The target was a putative acetyltransferase from Vibrionaceae.

Target sequence: MTEFEKMQQGMPYSPADPELTQFRYASRRLCQQFNSIDPADVDAHEMVITKLFAIRGKGVVVEAPFTCSYGMNVNVGNNVAFGPNCTIIDSGHVEIGNNVLIGPGVGIYTITQSLLPLEVLDGELEISLPIIIGNNVVIGGNSVIKAGVSIGEGVVIEAGSVVEGDIEPFSVVSGNPAAVVRRLR

Starting minibinder sequence: MTLEEAIEKVRARFRSVIRDILADGEPPISIPEIKDGEVIIRPPRDKDELIDYFLKIIAPGFLIRGLSPEEKDEVKEAIKQVLEEELRKHLAQ

Predicted structure:
Amino acid sequence: MTEFEKMQQGMPYSPADPELTQFRYASRRLCQQFNSIDPADVDAHEMVITKLFAIRGKGVVVEAPFTCSYGMNVNVGNNVAFGPNCTIIDSGHVEIGNNVLIGPGVGIYTITQSLLPLEVLDGELEISLPIIIGNNVVIGGNSVIKAGVSIGEGVVIEAGSVVEGDIEPFSVVSGNPAAVVRRLR
Amino acid sequence: MTLEEAIEKVRARFRSVIRDILADGEPPISIPEIKDGEVIIRPPRDKDELIDYFLKIIAPGFLIRGLSPEEKDEVKEAIKQVLEEELRKHLAQ
């Protein structure tokens, strides 16, 4: 079983693997290119995002600067906007639905070491868990979405929140850790 | 996530991709691969590779585990059903 296959299946994997390192360098180069493009050159930005994300729909807008670890695990639907300074660590699957607004400085992190046994941590292994963001979601700026989180449709995450558990549809959440502060339905 | 929930998400994502291909003629998918020591990024070559990508990469990503042969068959049939449905709708236009 390759380290790539282990990573994609949520098994402990070595991020130091040469193949994975090549994929991360390719993503990093695309991000460097993206972040150096003139802000007004919308077509050049779109061209890079088209290569970087595994799947993207129509109306996907990303404001520079932007960074992701692989790009190949990021799937984005239609009418999705990212404010500047967003980071996606997509060692695990990141699924983003339609009509999603992601505020500036949002971090989406599919890796965690907290679920690994001590003997696996000594081997410098990582584990990835998917993040699923439903349709019609708003994520306030400087929020953090932790590994394994599913965000239901119609959710609003207030700015500065740390989301570490699943969020039921049509909820407003806030805080660190984020908790439901209101229901929209 | 349950297998049934993952299949529904895979169906939804595949449907969106097929609709875009039918409308625009180009798949909204980028596949990275290592060729001759370098990473190249390309679209899927045909519908069989597109289906294979969803089966080998997308579906396991939702489940955080590999798929059994039976689960692979189930996901593959769900994807093929979506393809048939969308082609039928498109030709009826």
């Amino acid at each position: 079983m390759t380290e790539f296959e282990k990573m994609q299946q949520g098994m402990p994997y070595s991020p130091a693997d040469p193949e994975l390192t090549q994929f991360r360098y390719a993503s990093r180069r695309l991000c460097q290119q993206f972040n150096s493009i003139d802000p007004a050159d919308v077509d050049a930005h779109e061209m890079v995002i088209t290569k970087l994300f595994a799947i993207r729909g129509k109306g996907v807008v990303v404001e520079a600067p932007f960074t992701c670890s692989y790009g190949m695990n990021v799937n984005v639907g239609n009418n999705v906007a990212f404010g500047p300074n967003c980071t996606i660590i997509d060692s695990g699957h990141v699924e983003i639905g339609n009509n999603v607004l992601i505020g500036p400085g949002v971090g989406i992190y599919t890796i965690t070491q907290s679920l690994l046994p001590l003997e696996v941590l000594d081997g410098e292994l990582e584990i990835s868990l998917p993040i699923i963001i439903g349709n019609n979601v708003v994520i306030g700026g400087n929020s953090v979405i932790k590994a394994g989180v599913s965000i239901g449709e119609g959710v609003v995450i207030e700015a500065g929140s740390v989301v570490e558990g699943d969020i039921e549809p049509f909820s407003v959440v806030s805080g660190n850790p984020a908790a439901v502060v209101r229901r929209l339905r | 996530m349950t297998l049934e929930e993952a299949i529904e998400k895979v169906r939804a994502r595949f449907r969106s991709v097929i609709r875009d291909i039918l409308a625009d003629g180009e798949p909204p998918i980028s596949i990275p691969e290592i060729k001759d020591g370098e990473v190249i990024i390309r679209p899927p070559r045909d519908k069989d590779e597109l289906i294979d990508y969803f089966l080998k990469i997308i579906a396991p990503g939702f489940l955080i585990r590999g798929l059994s042969p039976e689960e692979k068959d189930e996901v593959k049939e769900a994807i093929k059903q979506v393809l048939e449905e969308e082609l039928r709708k498109h030709l009826a236009q």

All structures and binding changes described here were computed by a model rather than measured.

Trial 1 made two binder loop substitutions, S30Y and G37H. S30 had hydrogen-bonded to the backbone of target T50, packed on K51 and paired backbones with A54, while the G37 backbone had bonded to target Q22. The substitutions were predicted to destabilize the complex greatly. Y30 lay against target M47, T50 and K51 without the serine's bonds, H37 only grazed Q22, and binder P28 lost its backbone pairing with target R56. The larger ring may have displaced the loop, although the two effects were not separated.

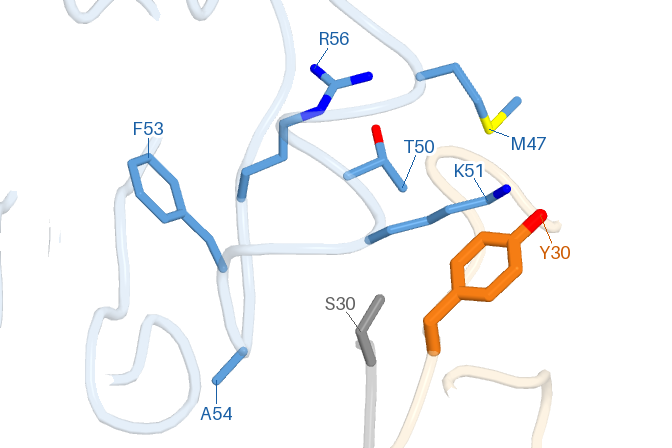
S30Y beside target T50, K51 and A54, with the old side chain gray, the new one orange and target residues blue. Throughout, dashed lines are the polar contacts of just the one model drawn; the text follows the consensus of the predictions, so the two can differ.

Trial 2 made F62V in the binder's second helix, where the phenylalanine had rested on target H93, E95 and I132. Against the parent sequence, the variant's predicted binding was judged worse. V62 reached only I132, and binder I64 lost contact with target P130. Valine was probably too short to span this patch.

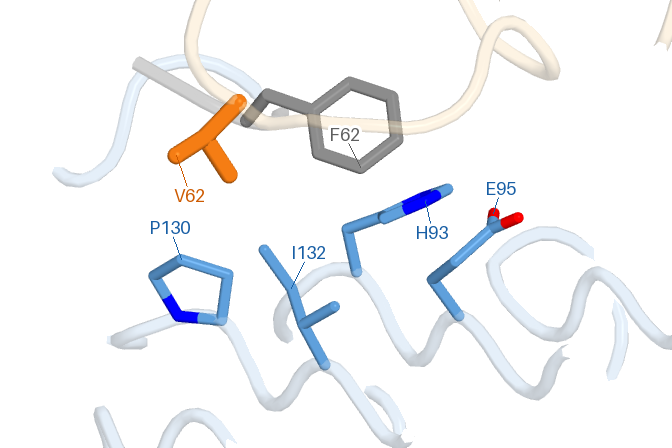
F62V among target H93, E95, P130 and I132.

Trial 3 combined S30R, I41E, K47E and I64K. S30 had met target T50, K51 and A54, second-strand I41 had touched target K51, and loop residue I64 had touched target P130. K47, in the second helix, had no lasting partner. The computed verdict was severe impairment. K64 added hydrogen bonds to target G148 and S150, but R30 kept only the pairing with target A54, E41 made marginal contact and E47 stayed unengaged. The losses at 30 and 41 plausibly outweighed the new bonds.

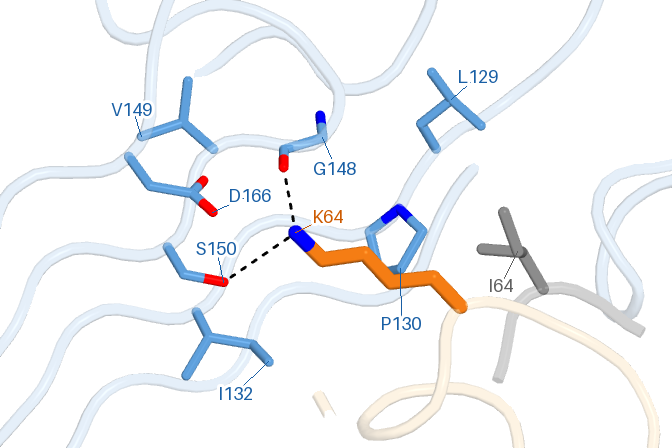
I64K near target P130, G148 and S150.

Trial 4 introduced P60T in the second helix, where the proline had brushed target Q8. The modelled outcome was a less stable complex. T60 packed on target Q9 and the binder I57 backbone bonded to target H93, while binder R13 came off target I55. These mixed changes did not clearly explain the result.

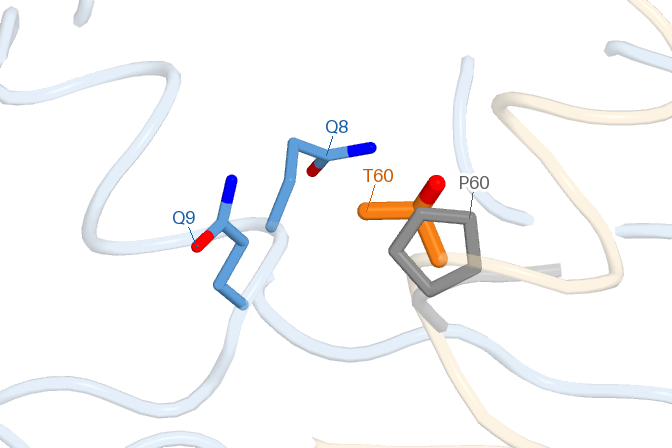
P60T next to target Q8 and Q9.

Trial 5 made R13Y in the first helix. The arginine had lain on target I55, formed a salt bridge with E95 and bonded to the I96 backbone. Compared with the parent sequence, predicted binding was much worse. The variant could not be placed reliably on the target. The likely cause was that tyrosine lacked the positive charge and flexible reach that had suited this site.

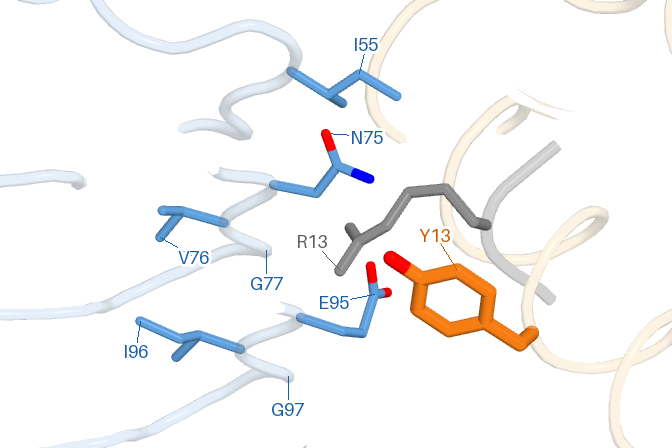
R13Y laid onto the earlier design's pose, near target I55, E95 and I96.

Trial 6 made F54I, replacing a second-helix ring that had packed on target I55. The verdict for binding was a large predicted impairment. No dependable bound arrangement emerged. A shorter, branched side chain may have covered I55 poorly or disturbed the binder's own packing, despite being hydrophobic.

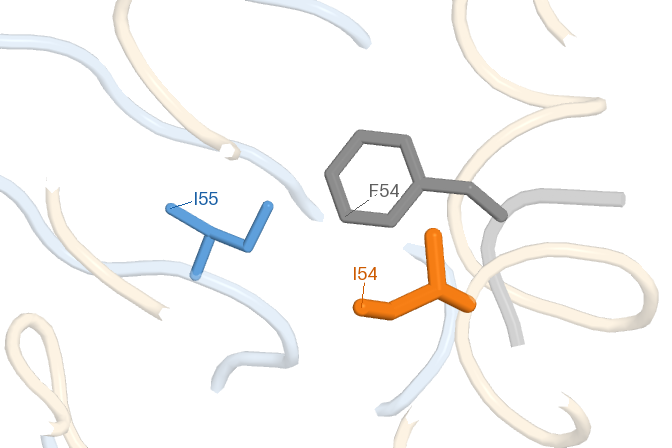
F54I beside target I55.

Trial 7 combined M1F, R13N, S30H and I41Q. The N-terminal M1 had skimmed target I132, R13 had engaged target I55, E95 and I96, S30 had met target T50, K51 and A54, and I41 had leaned on target K51. The set was predicted to destabilize the complex strongly. Its placement was uncertain. Losing the arginine's salt bridge was a plausible cause, but the other substitutions could also have contributed.

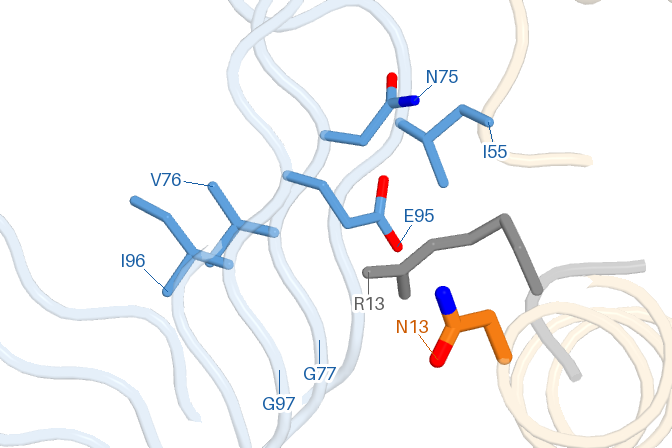
R13N overlaid on the earlier design's pose, with target I55, E95 and I96.

Trial 8 paired D20R with S30R. D20, in the first helix, had lightly touched target G57 and K58, and S30 had held its loop against target T50, K51 and A54. The variant's computed binding fell far below that of the parent sequence. The model found no convincing pose. Arginine may have crowded the loop at 30 or been repelled by target K58 at 20.

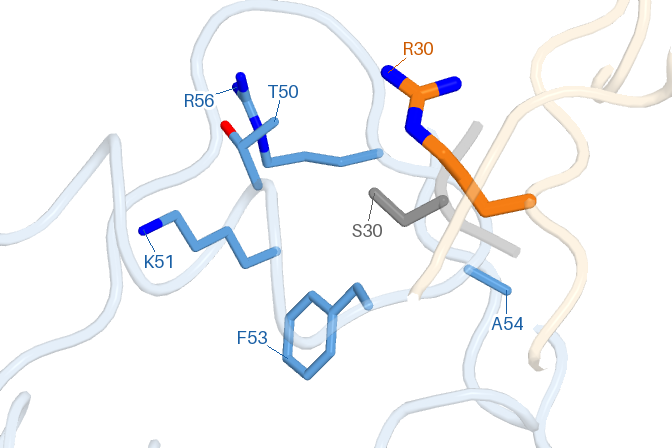
S30R near target T50, K51, A54 and R56.

Trial 9 made K9L and D20Q in the first helix. K9 had packed on target I132, and D20 had just reached target G57 and K58. With both introduced, the predicted verdict was improvement, and the variant became the parent sequence. L9 only grazed target E95 and I132, whereas Q20 settled onto G57 and K58. Binder S30 gained a hydrogen bond to target R56, and binder I57 traded target F4 for I55 and N75. Glutamine's extra reach may have helped, though neither substitution was tested alone.

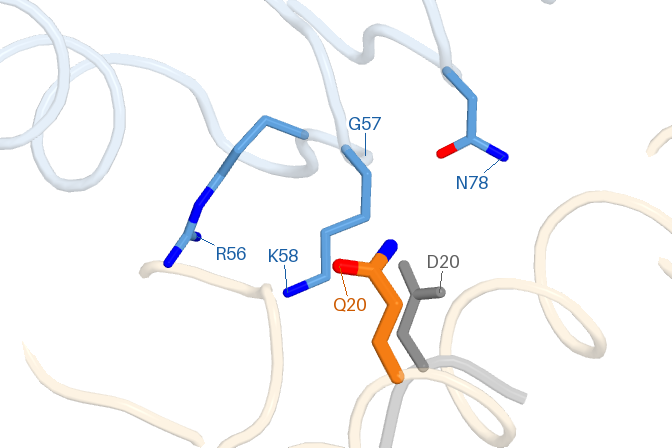
D20Q alongside target R56, G57 and K58.

Trial 10 combined M1W, P28Q, V39F and A59Q. In the new parent, M1 had packed on target I132, loop residue P28 had paired backbones with target R56, second-strand V39 had covered target Q22, F23 and A26, and second-helix A59 had sat against target H93 and E95. The expected outcome was a far less stable complex. No reliable structure resulted. Every replacement was larger, which suggested crowding without locating it.

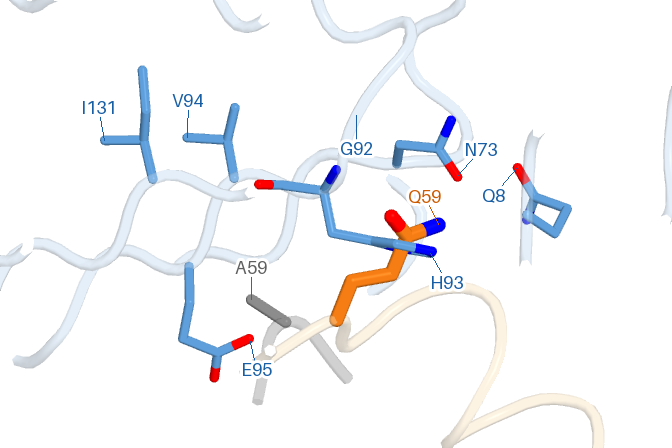
A59Q placed on the earlier design's pose, near target H93 and E95.

Trial 11 made R13E, D24E, I41L and A59M. R13 and D24, both in the first helix, had formed salt bridges with target E95 and K58, respectively. I41 had touched target K51, and A59 had touched target H93 and E95. Set against the parent sequence, modelled binding was judged much worse. The new contacts could not be established. Charge reversal opposite target E95 was the leading suspect, but it was not isolated.

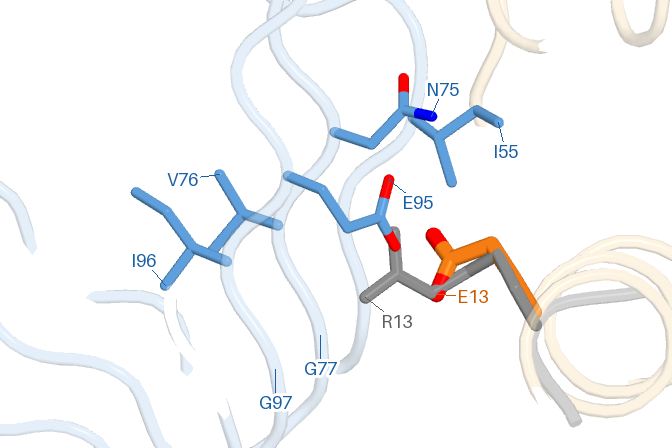
R13E with target I55, E95 and I96.

Trial 12 made S30F alone. The serine had hydrogen-bonded to target R56 and to the backbones of T50 and A54. The computed verdict was heavy impairment. F30 packed on target T50 and K51 but made none of those bonds, and binder P28 again lost its pairing with target R56. As with the other bulky replacements here, the side chain probably kept the loop from lying closely along the target backbone.

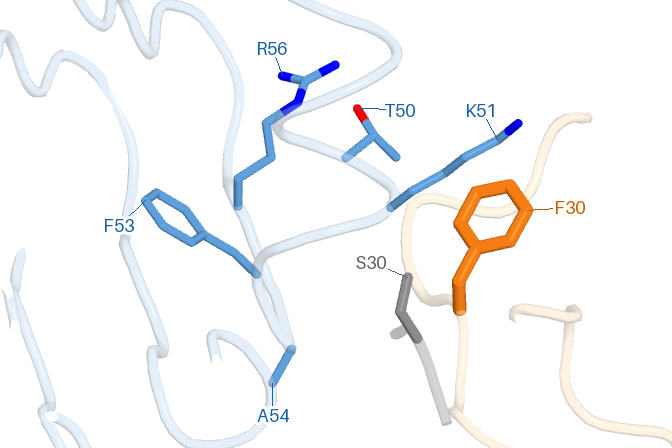
S30F beside target T50, K51, A54 and R56.

Trial 13 combined M1E, L9H, E33K and R65K. M1 had rested on target I132, L9 had brushed target E95 and I132, and first-strand E33 had brushed target F23. Loop residue R65 had packed on target Q9 and H93 and bonded to the latter. The substitutions were predicted to destabilize the complex severely. With no trustworthy pose, the contacts offered no explanation, though polar residues may have suited the hydrophobic I132 poorly.

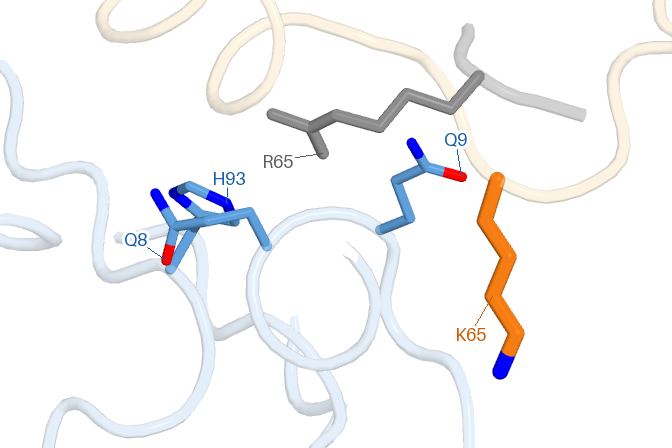
R65K laid onto the earlier design's pose, beside target Q8, Q9 and H93.

Trial 14 made I64Q in the loop after the second helix, where the isoleucine no longer had a persistent target contact. The variant's predicted binding was judged better, and it became the parent sequence. Q64 packed on target P130 and bonded to the S128 backbone. Elsewhere, binder R13 gained a bond to target V76, and binder I29 regained target I55 as binder F54 and I57 left it. The amide probably helped by engaging backbone that isoleucine's side chain could not bond to.

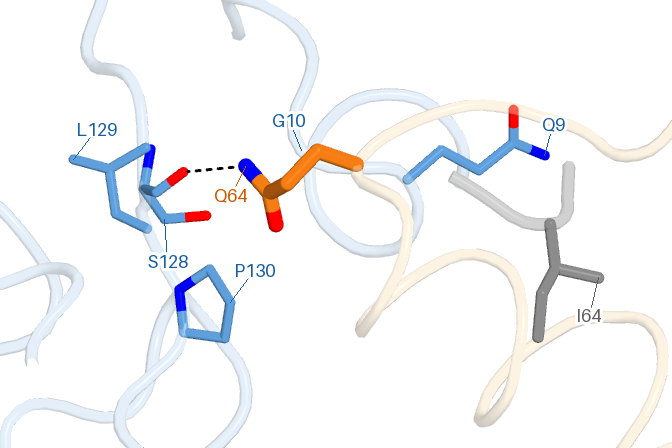
I64Q near target S128, L129 and P130, with the old binder laid onto the new pose.

Trial 15 combined P32S, I41R, G61K and F62L. First-strand P32 had packed on target F23 and M72, and I41 on target K51. In the second helix, G61 had skimmed target Q8, H93 and P130, and F62 had touched target E95. The modelled verdict was improvement, and all four were carried forward. R41 packed on target L30 and bonded to the L52 and Y70 backbones. K61 lay along target Q8 and H93, bonding to N73 and the M72 backbone. S32 retained target M72, and L62 met target H93. The long side chains at 41 and 61 plausibly helped by packing with their stems and donating hydrogen bonds at their tips, but no single substitution could be credited.

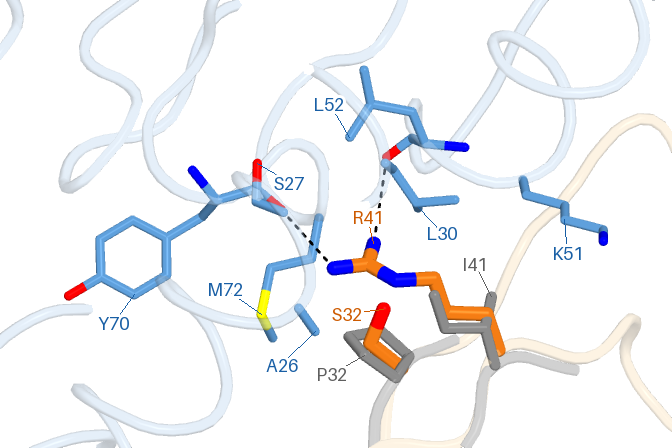
I41R and P32S among target L30, K51, L52, Y70 and M72.

That variant was the best overall. It carried K9L, D20Q, P32S, I41R, G61K, F62L and I64Q, and was predicted to bind far better than the starting design, with a confidently modelled interface.

Final sequence: MTLEEAIELVRARFRSVIRQILADGEPPISISEIKDGEVIRRPPRDKDELIDYFLKIIAPKLLQRGLSPEEKDEVKEAIKQVLEEELRKHLAQ

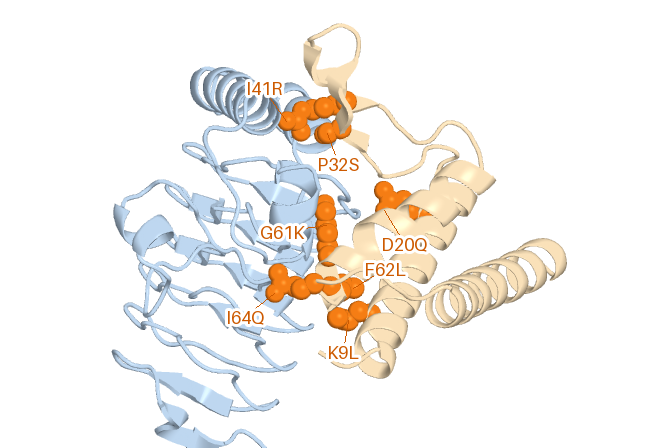
The whole final complex, with the target pale blue, the binder pale orange and side chains that differ from the start as orange spheres.

The predictions most clearly favored keeping three binder residues: arginine at 13 for target E95 and the I96 backbone, a small serine at 30 where the loop paired with target A54 and R56, and phenylalanine rather than isoleucine at 54, near target I55. Proline was also preferred to threonine at 60. Binder I34 and V39 supplied hydrophobic packing around target F23, and binder D24 bridged to target K58, although none of these was tested alone.

The predicted gains pointed to long polar side chains able to reach the target backbone. Glutamine at 64 was supported on its own, while Q20, R41 and K61 were supported only in combinations. At 62, valine was disfavored, whereas leucine was accepted alongside other substitutions. Above all, the predictions argued against adding bulk at 30 or removing the positive charge at 13.